Client: The target is a DUF4158 domain-containing protein from Nonomuraea: MARAPDEDELIEHWLLIGKEPDLLIGRADPSKLALALWLKFFAQHGRFPEGRSELPDEVVAFVAAQVKSPPPS

The starting nanobody, numbered sequentially along its chain, is: QVQLVESGGGLVQAGGSLRLSCAASGFTLDDAAVAWYRQAPGKEREWVAAILMFSGSTRYADSVKGRFTISRDNAKNTVYLQMNSLKPEDTAVYYCNVRRLGPGLGSDSYWGQGTQVTVSA

In silico complex, binder last:
């Protein structure tokens, strides 16, 4: 069951880092958020989420902000 | 229409190798998550390996680490499972499972019909 992570957990596990933002370039449709969530979930758990209930709203919002406003450069 | 075709199974002696293929038609695997599962007679189906197609990230069950390698060929819309150092305990029907993105952060799941792998002592 998904729980609300604190800010340290969001940064540690759900921040797109290194080459990860580059994997999403050219994916400007609704799939971009979903792929980013799958990427980070898979990195943490070695599996894919069974459903939406495994993705807390705070996690979805945190990742969504990153894909909407990618860092400059 | 979505189809998954597994191939590459067969009979092999212990210590041998096989390469399984899972080829998709009717949709692209570019954004899919692909996993291999196996089921031996009288046992529950168990997860073996997985790959996230768009990133190339992989994971393996402990029982196969160092022996099996999952890989992709996006141009052929195909995922492979290279199985080395096979043991009789690897004898099972191997299934390909594909999860593709659906609306609203959901996913659709598709299974192949399976390919038999038999490893003789």

Consultant: All structures and outcomes here are computed, so better or worse describes a predicted interface with no experiment behind it.

Client: What does L105V do? In CDR3, the binder's L105 rests against target residues A34, L37, R52 and V60.

Consultant: Predicted affinity is lower, so the parent sequence stays. No reliable binding pose emerges. Valine is shorter and branches next to the backbone, so it probably cannot reach as far into this largely hydrophobic patch.

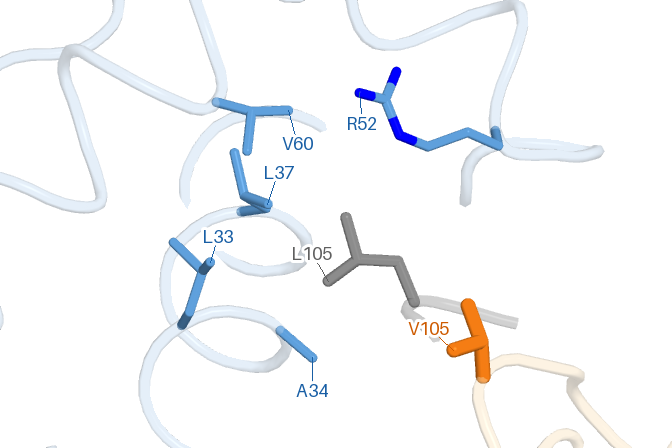
L105V laid onto the earlier design's pose near L33, A34, L37, R52 and V60, with the old side chain gray, the new one orange and target residues blue. Each close-up shows one of several predicted models, with close polar atoms joined by dashes; some don't hold up in repeat predictions, and the text doesn't count them.

Client: What about T58S in CDR2, where the threonine only grazes the target's F42?

Consultant: The score is about level, and the mutation is not kept. Losing a methyl group at the interface's edge plausibly costs little, but this design's pose is uncertain, which leaves some doubt.

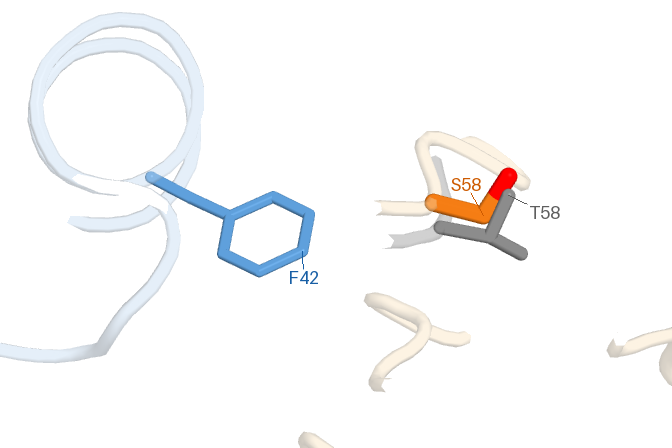
T58S beside the target's F42.

Client: Suppose L101P and S107F go into CDR3 together. L101 touches the target's A34, L35 and W38, and S107 touches W38.

Consultant: The pair is predicted to be helpful, and this design becomes the parent sequence. P101 retains A34 and W38, while F107 meets both W38 and the target's E50. Proline may stiffen the loop, and phenylalanine offers the tryptophan a broad aromatic surface, but their contributions cannot be separated.

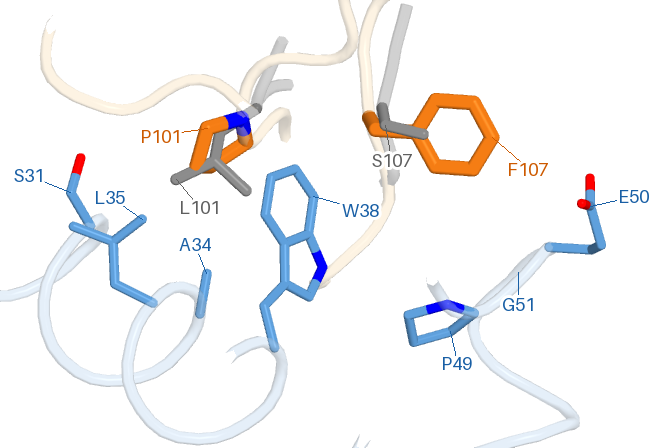
L101P and S107F with target residues including A34, L35, W38 and E50.

Client: How does A32S fare? That CDR1 alanine has only a faint contact with the target's W38.

Consultant: It is predicted to be harmless but brings no gain, so alanine stays. Serine brushes W38 just as lightly, and its hydroxyl seems to find no partner on the target.

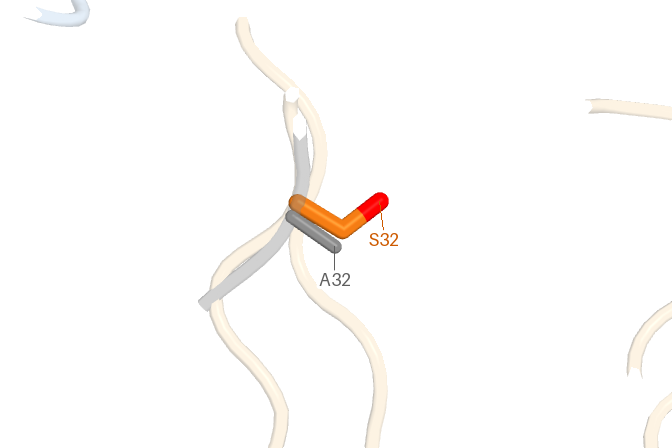
A32S, with no target residue near enough to draw.

Client: Take A33G, F54I and G102L, one in each CDR. A33 lies against the target's W38 and F48, F54 covers its L23, L24, R27, L35 and L39, and G102 has no consistent contact.

Consultant: This design is superior by the score, and all three mutations enter the parent sequence. G33 now only skims W38 and F48, I54 touches L23, R27 and L35, and L102 grazes A34. Elsewhere, the binder's L52 gains the target's F42, R99 gains W38 and P103 gains P30, while P101 loses A34. Smaller residues at 33 and 54 may let the loops settle closer, though no single mutation can take the credit.

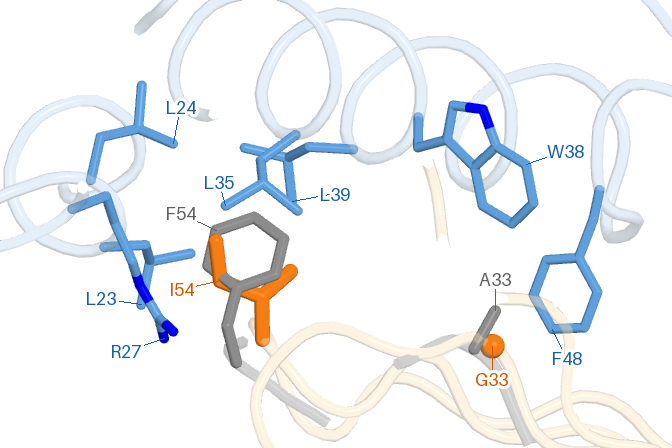
F54I and A33G with target residues including L23, R27, L35, W38 and F48.

Client: What happens with G33L and P101L? G33 sits lightly by the target's W38 and F48, and P101 lies against its L35 and W38.

Consultant: The design is predicted to bind far worse and is dropped. It has no dependable pose. Leucine at 101 was accommodated in the starting design, so I suspect crowding between L33 and the target's aromatic rings, although the pair does not isolate that.

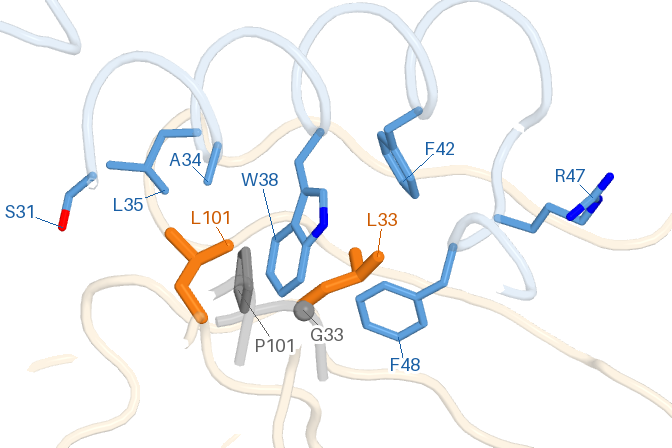
P101L and G33L with target residues including L35, W38 and F48.

Client: And P103Y, at a CDR3 proline that touches the target's P30?

Consultant: Predicted affinity is essentially unchanged, and proline stays. Tyrosine touches the same P30 and picks up nothing else, suggesting that this peripheral site has room for bulk but does not reward it.

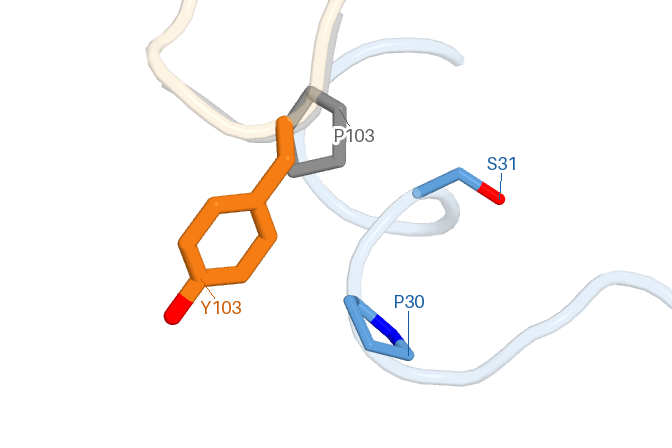
P103Y beside the target's P30 and S31.

Client: In CDR2, R59 lies along the target's F42 and G46 and hydrogen-bonds to its A43 backbone. What does R59G do?

Consultant: That mutation is predicted to be harmful and is left out. Glycine loses the hydrogen bond and hardly reaches F42 or G46. The binder's W47 gains the target's R47 and R99 bonds to the P49 backbone, while F107 loses E50. Those gains apparently cannot replace a long side chain that both covers F42 and donates a hydrogen bond at the end of a helix.

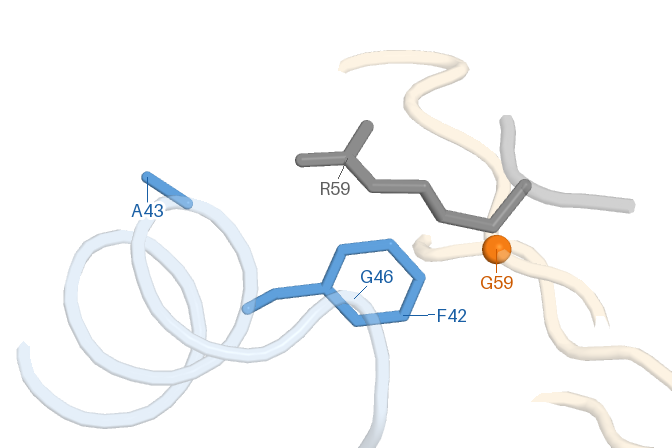
R59G with the target's F42, A43 and G46.

Client: How about D30L with L105I? D30 in CDR1 just brushes the target's R27, while L105 contacts its L33, A34, L37, R52 and V60.

Consultant: By the score this design is inferior, so neither is kept. L30 still only brushes R27, and I105 loses V60, although the binder's R99 gains the target's F48. As with valine, branching near the backbone may suit position 105 poorly. Removing a negative charge near R27 could also contribute.

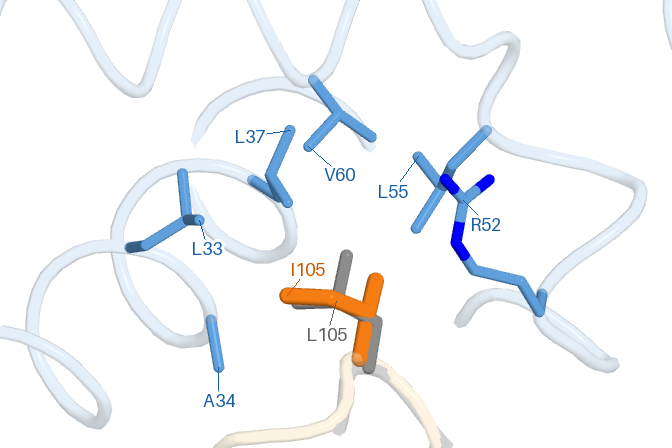
L105I with target residues including L33, A34, L37, R52 and V60.

Client: What of G33I alone, at the glycine that skims the target's W38 and F48?

Consultant: Predicted affinity is much lower, and glycine stays. No trustworthy pose is found. With only one mutation, the loss belongs to position 33, where the two aromatic rings probably leave too little space for isoleucine.

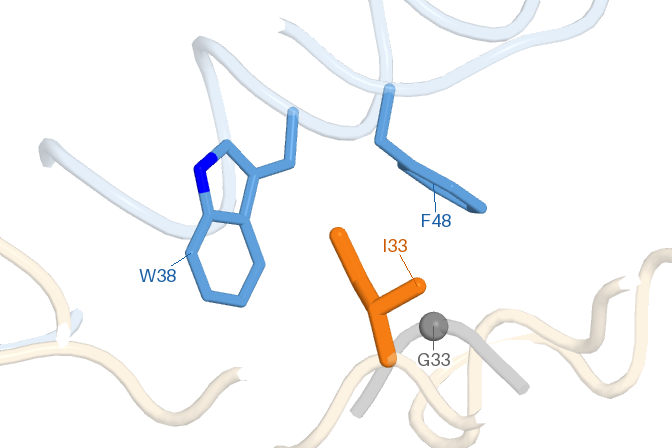
G33I beside the target's W38 and F48.

Client: Consider G33V with A50L. G33 has those light contacts with W38 and F48, and A50 in CDR2 sits against the target's F42 and F48.

Consultant: Together they are predicted to be very harmful and are discarded. The complex cannot be placed with confidence. Both add bulk facing the same aromatic cluster, so either or both might hold the binder away from it.

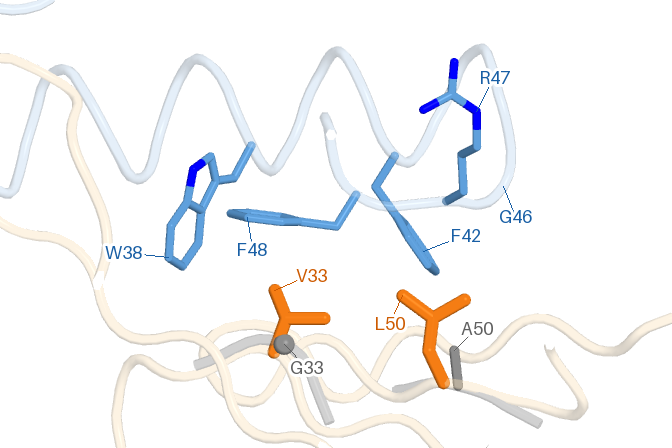
A50L and G33V with target residues including W38, F42 and F48.

Client: What about D31A, G33M and R59K? D31 in CDR1 touches the target's L35, G33 skims W38 and F48, and R59 contacts F42 and G46 while bonding to the A43 backbone.

Consultant: This design is far inferior by the score, and the parent sequence stands. A31 keeps L35, M33 presses against W38 and F48, and K59 keeps F42 and G46 but loses the hydrogen bond. The binder's D30 gains a salt bridge to the target's R27. R99 trades W38 for a bond to the P49 backbone, and P103 loses P30. Methionine may make its contacts at the cost of displacing CDR3, but the other mutations could share the blame.

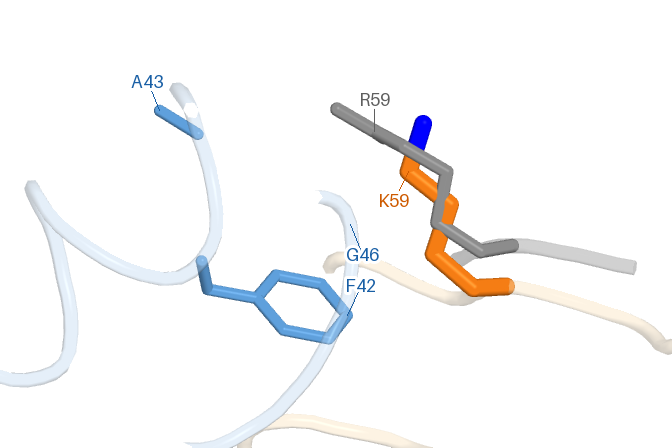
R59K with the target's F42, A43 and G46.

Client: Does R100V matter? That CDR3 arginine makes no lasting contact with the target.

Consultant: The design is predicted to bind better, so V100 joins the parent sequence. Valine makes no lasting contact either, and the contacts do not explain the gain. An effect on loop shape or charge is possible.

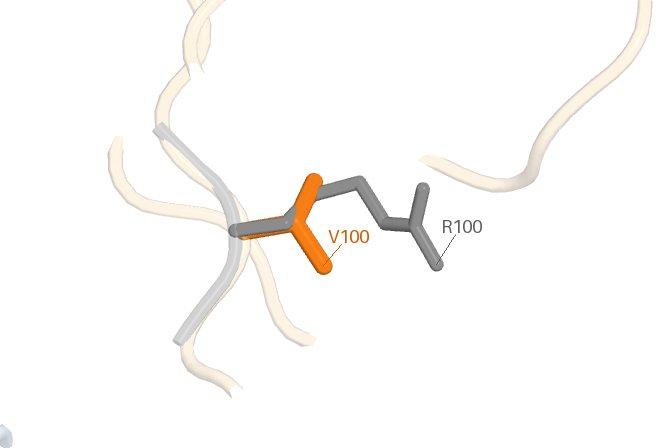
R100V, with no target residue within drawing range.

Client: How do I51V and L52P fare in CDR2? I51 grazes the target's F48, and L52 nestles among its W38, L39, F42 and F48.

Consultant: Predicted affinity falls sharply, and both are rejected. No convincing pose remains. Proline is the likelier cause, since it removes a leucine from the middle of the hydrophobic surface and may distort the backbone, but I51V is not tested separately.

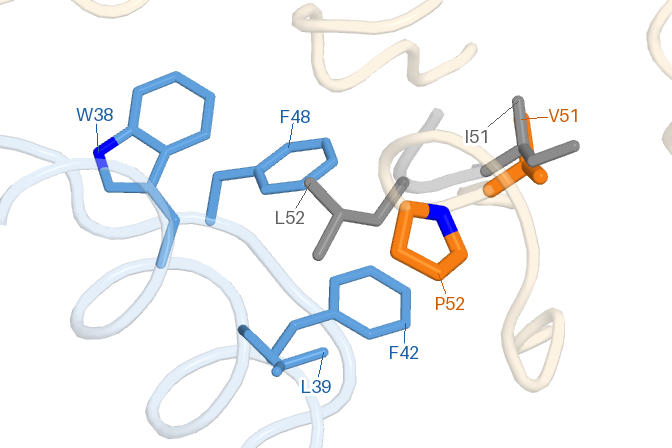
L52P and I51V with the target's W38, L39, F42 and F48.

Client: And P101I with P103M? The first proline touches the target's L35 and W38, and the second its P30.

Consultant: The pair is predicted to bind worse, so both prolines stay. I101 keeps its partners and adds A34, while M103 still touches P30. The contacts therefore do not account for the loss, which may reflect a more flexible CDR3.

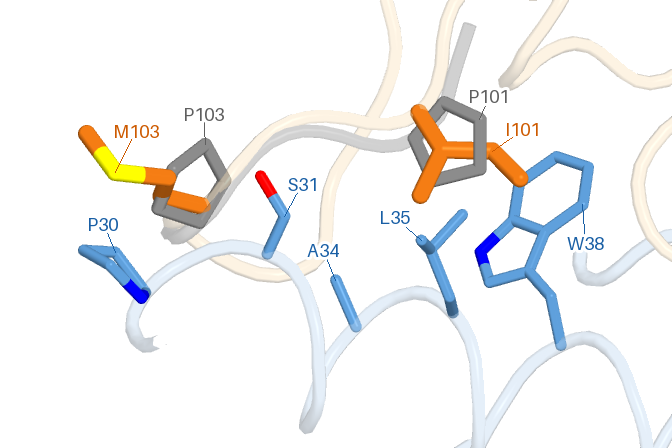
P101I and P103M with target residues including P30, A34, L35 and W38.

Client: What does I54T do, given that this CDR2 isoleucine leans on the target's R27 and L35?

Consultant: It is predicted to be harmful, and isoleucine is retained. Threonine makes only glancing contacts with L23, R27, L35 and L39. Being smaller and more polar, it probably covers this leucine-rich patch less well.

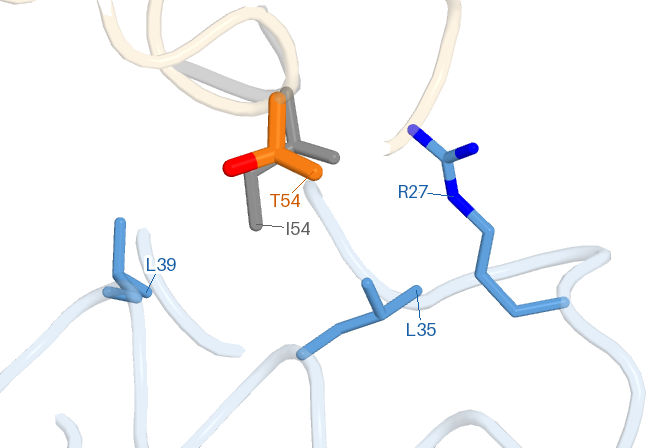
I54T with the target's R27, L35 and L39.

Client: Suppose CDR2 takes A50S, I51A and T58P. A50 touches the target's F42 and F48, I51 grazes F48, and T58 grazes F42.

Consultant: The score puts this design far below the parent sequence, so none carries forward. S50 loses F48, A51 only brushes F42 and F48, and P58 has no consistent contact. The binder's R59 gains a bond to the F42 backbone, but S57 loses F42, P101 loses L35 and L105 loses L33. Such scattered losses suggest that a disturbed CDR2 shifts the whole binder, without singling out one mutation.

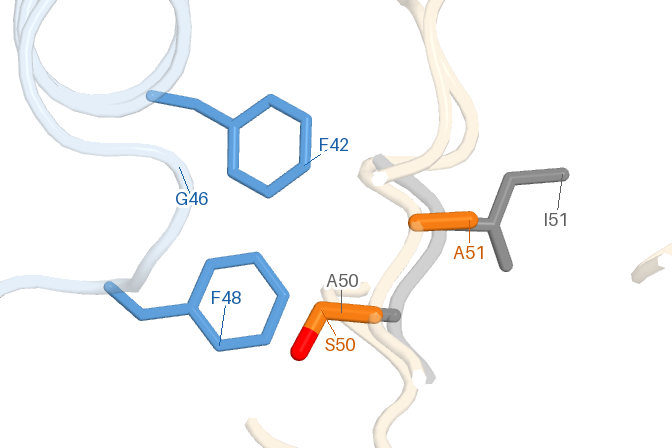
A50S and I51A with the target's F42, G46 and F48.

Client: Which design is best overall?

Consultant: The one carrying A33G, F54I, R100V, L101P, G102L and S107F. It is predicted to bind far better than the starting design, with a confidently modelled interface. Its sequence is: QVQLVESGGGLVQAGGSLRLSCAASGFTLDDAGVAWYRQAPGKEREWVAAILMISGSTRYADSVKGRFTISRDNAKNTVYLQMNSLKPEDTAVYYCNVRVPLPGLGFDSYWGQGTQVTVSA

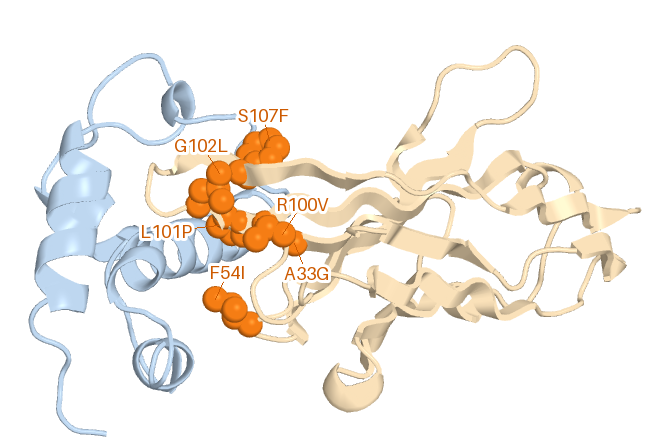
The whole final complex, with the target pale blue, the binder pale orange and side chains that differ from the start as orange spheres.

Client: So what does this target want from a binder?

Consultant: The predictions favor close hydrophobic coverage of the target's W38, F42 and F48. In the best design, the binder meets them with leucine at 52, a small alanine at 50, serine at 57 and phenylalanine at 107, with glycine at 33 leaving room. They also favor leucine at 105, reaching the target's L37 and V60, a nonpolar isoleucine at 54 against its L35, and arginine at 59 for the bond to its A43 backbone.

Around that core, the binder's D31 and R99 form modelled salt bridges with the target's R27 and E50. CDR3 fares well with valine at 100 and prolines at 101 and 103, though 103 also accepts tyrosine.

The predictions argue against bulk at 33, valine or isoleucine at 105, threonine at 54 and glycine at 59. Prolines at 52 or 58 and replacements for A50 also look risky, although those appear only alongside other mutations.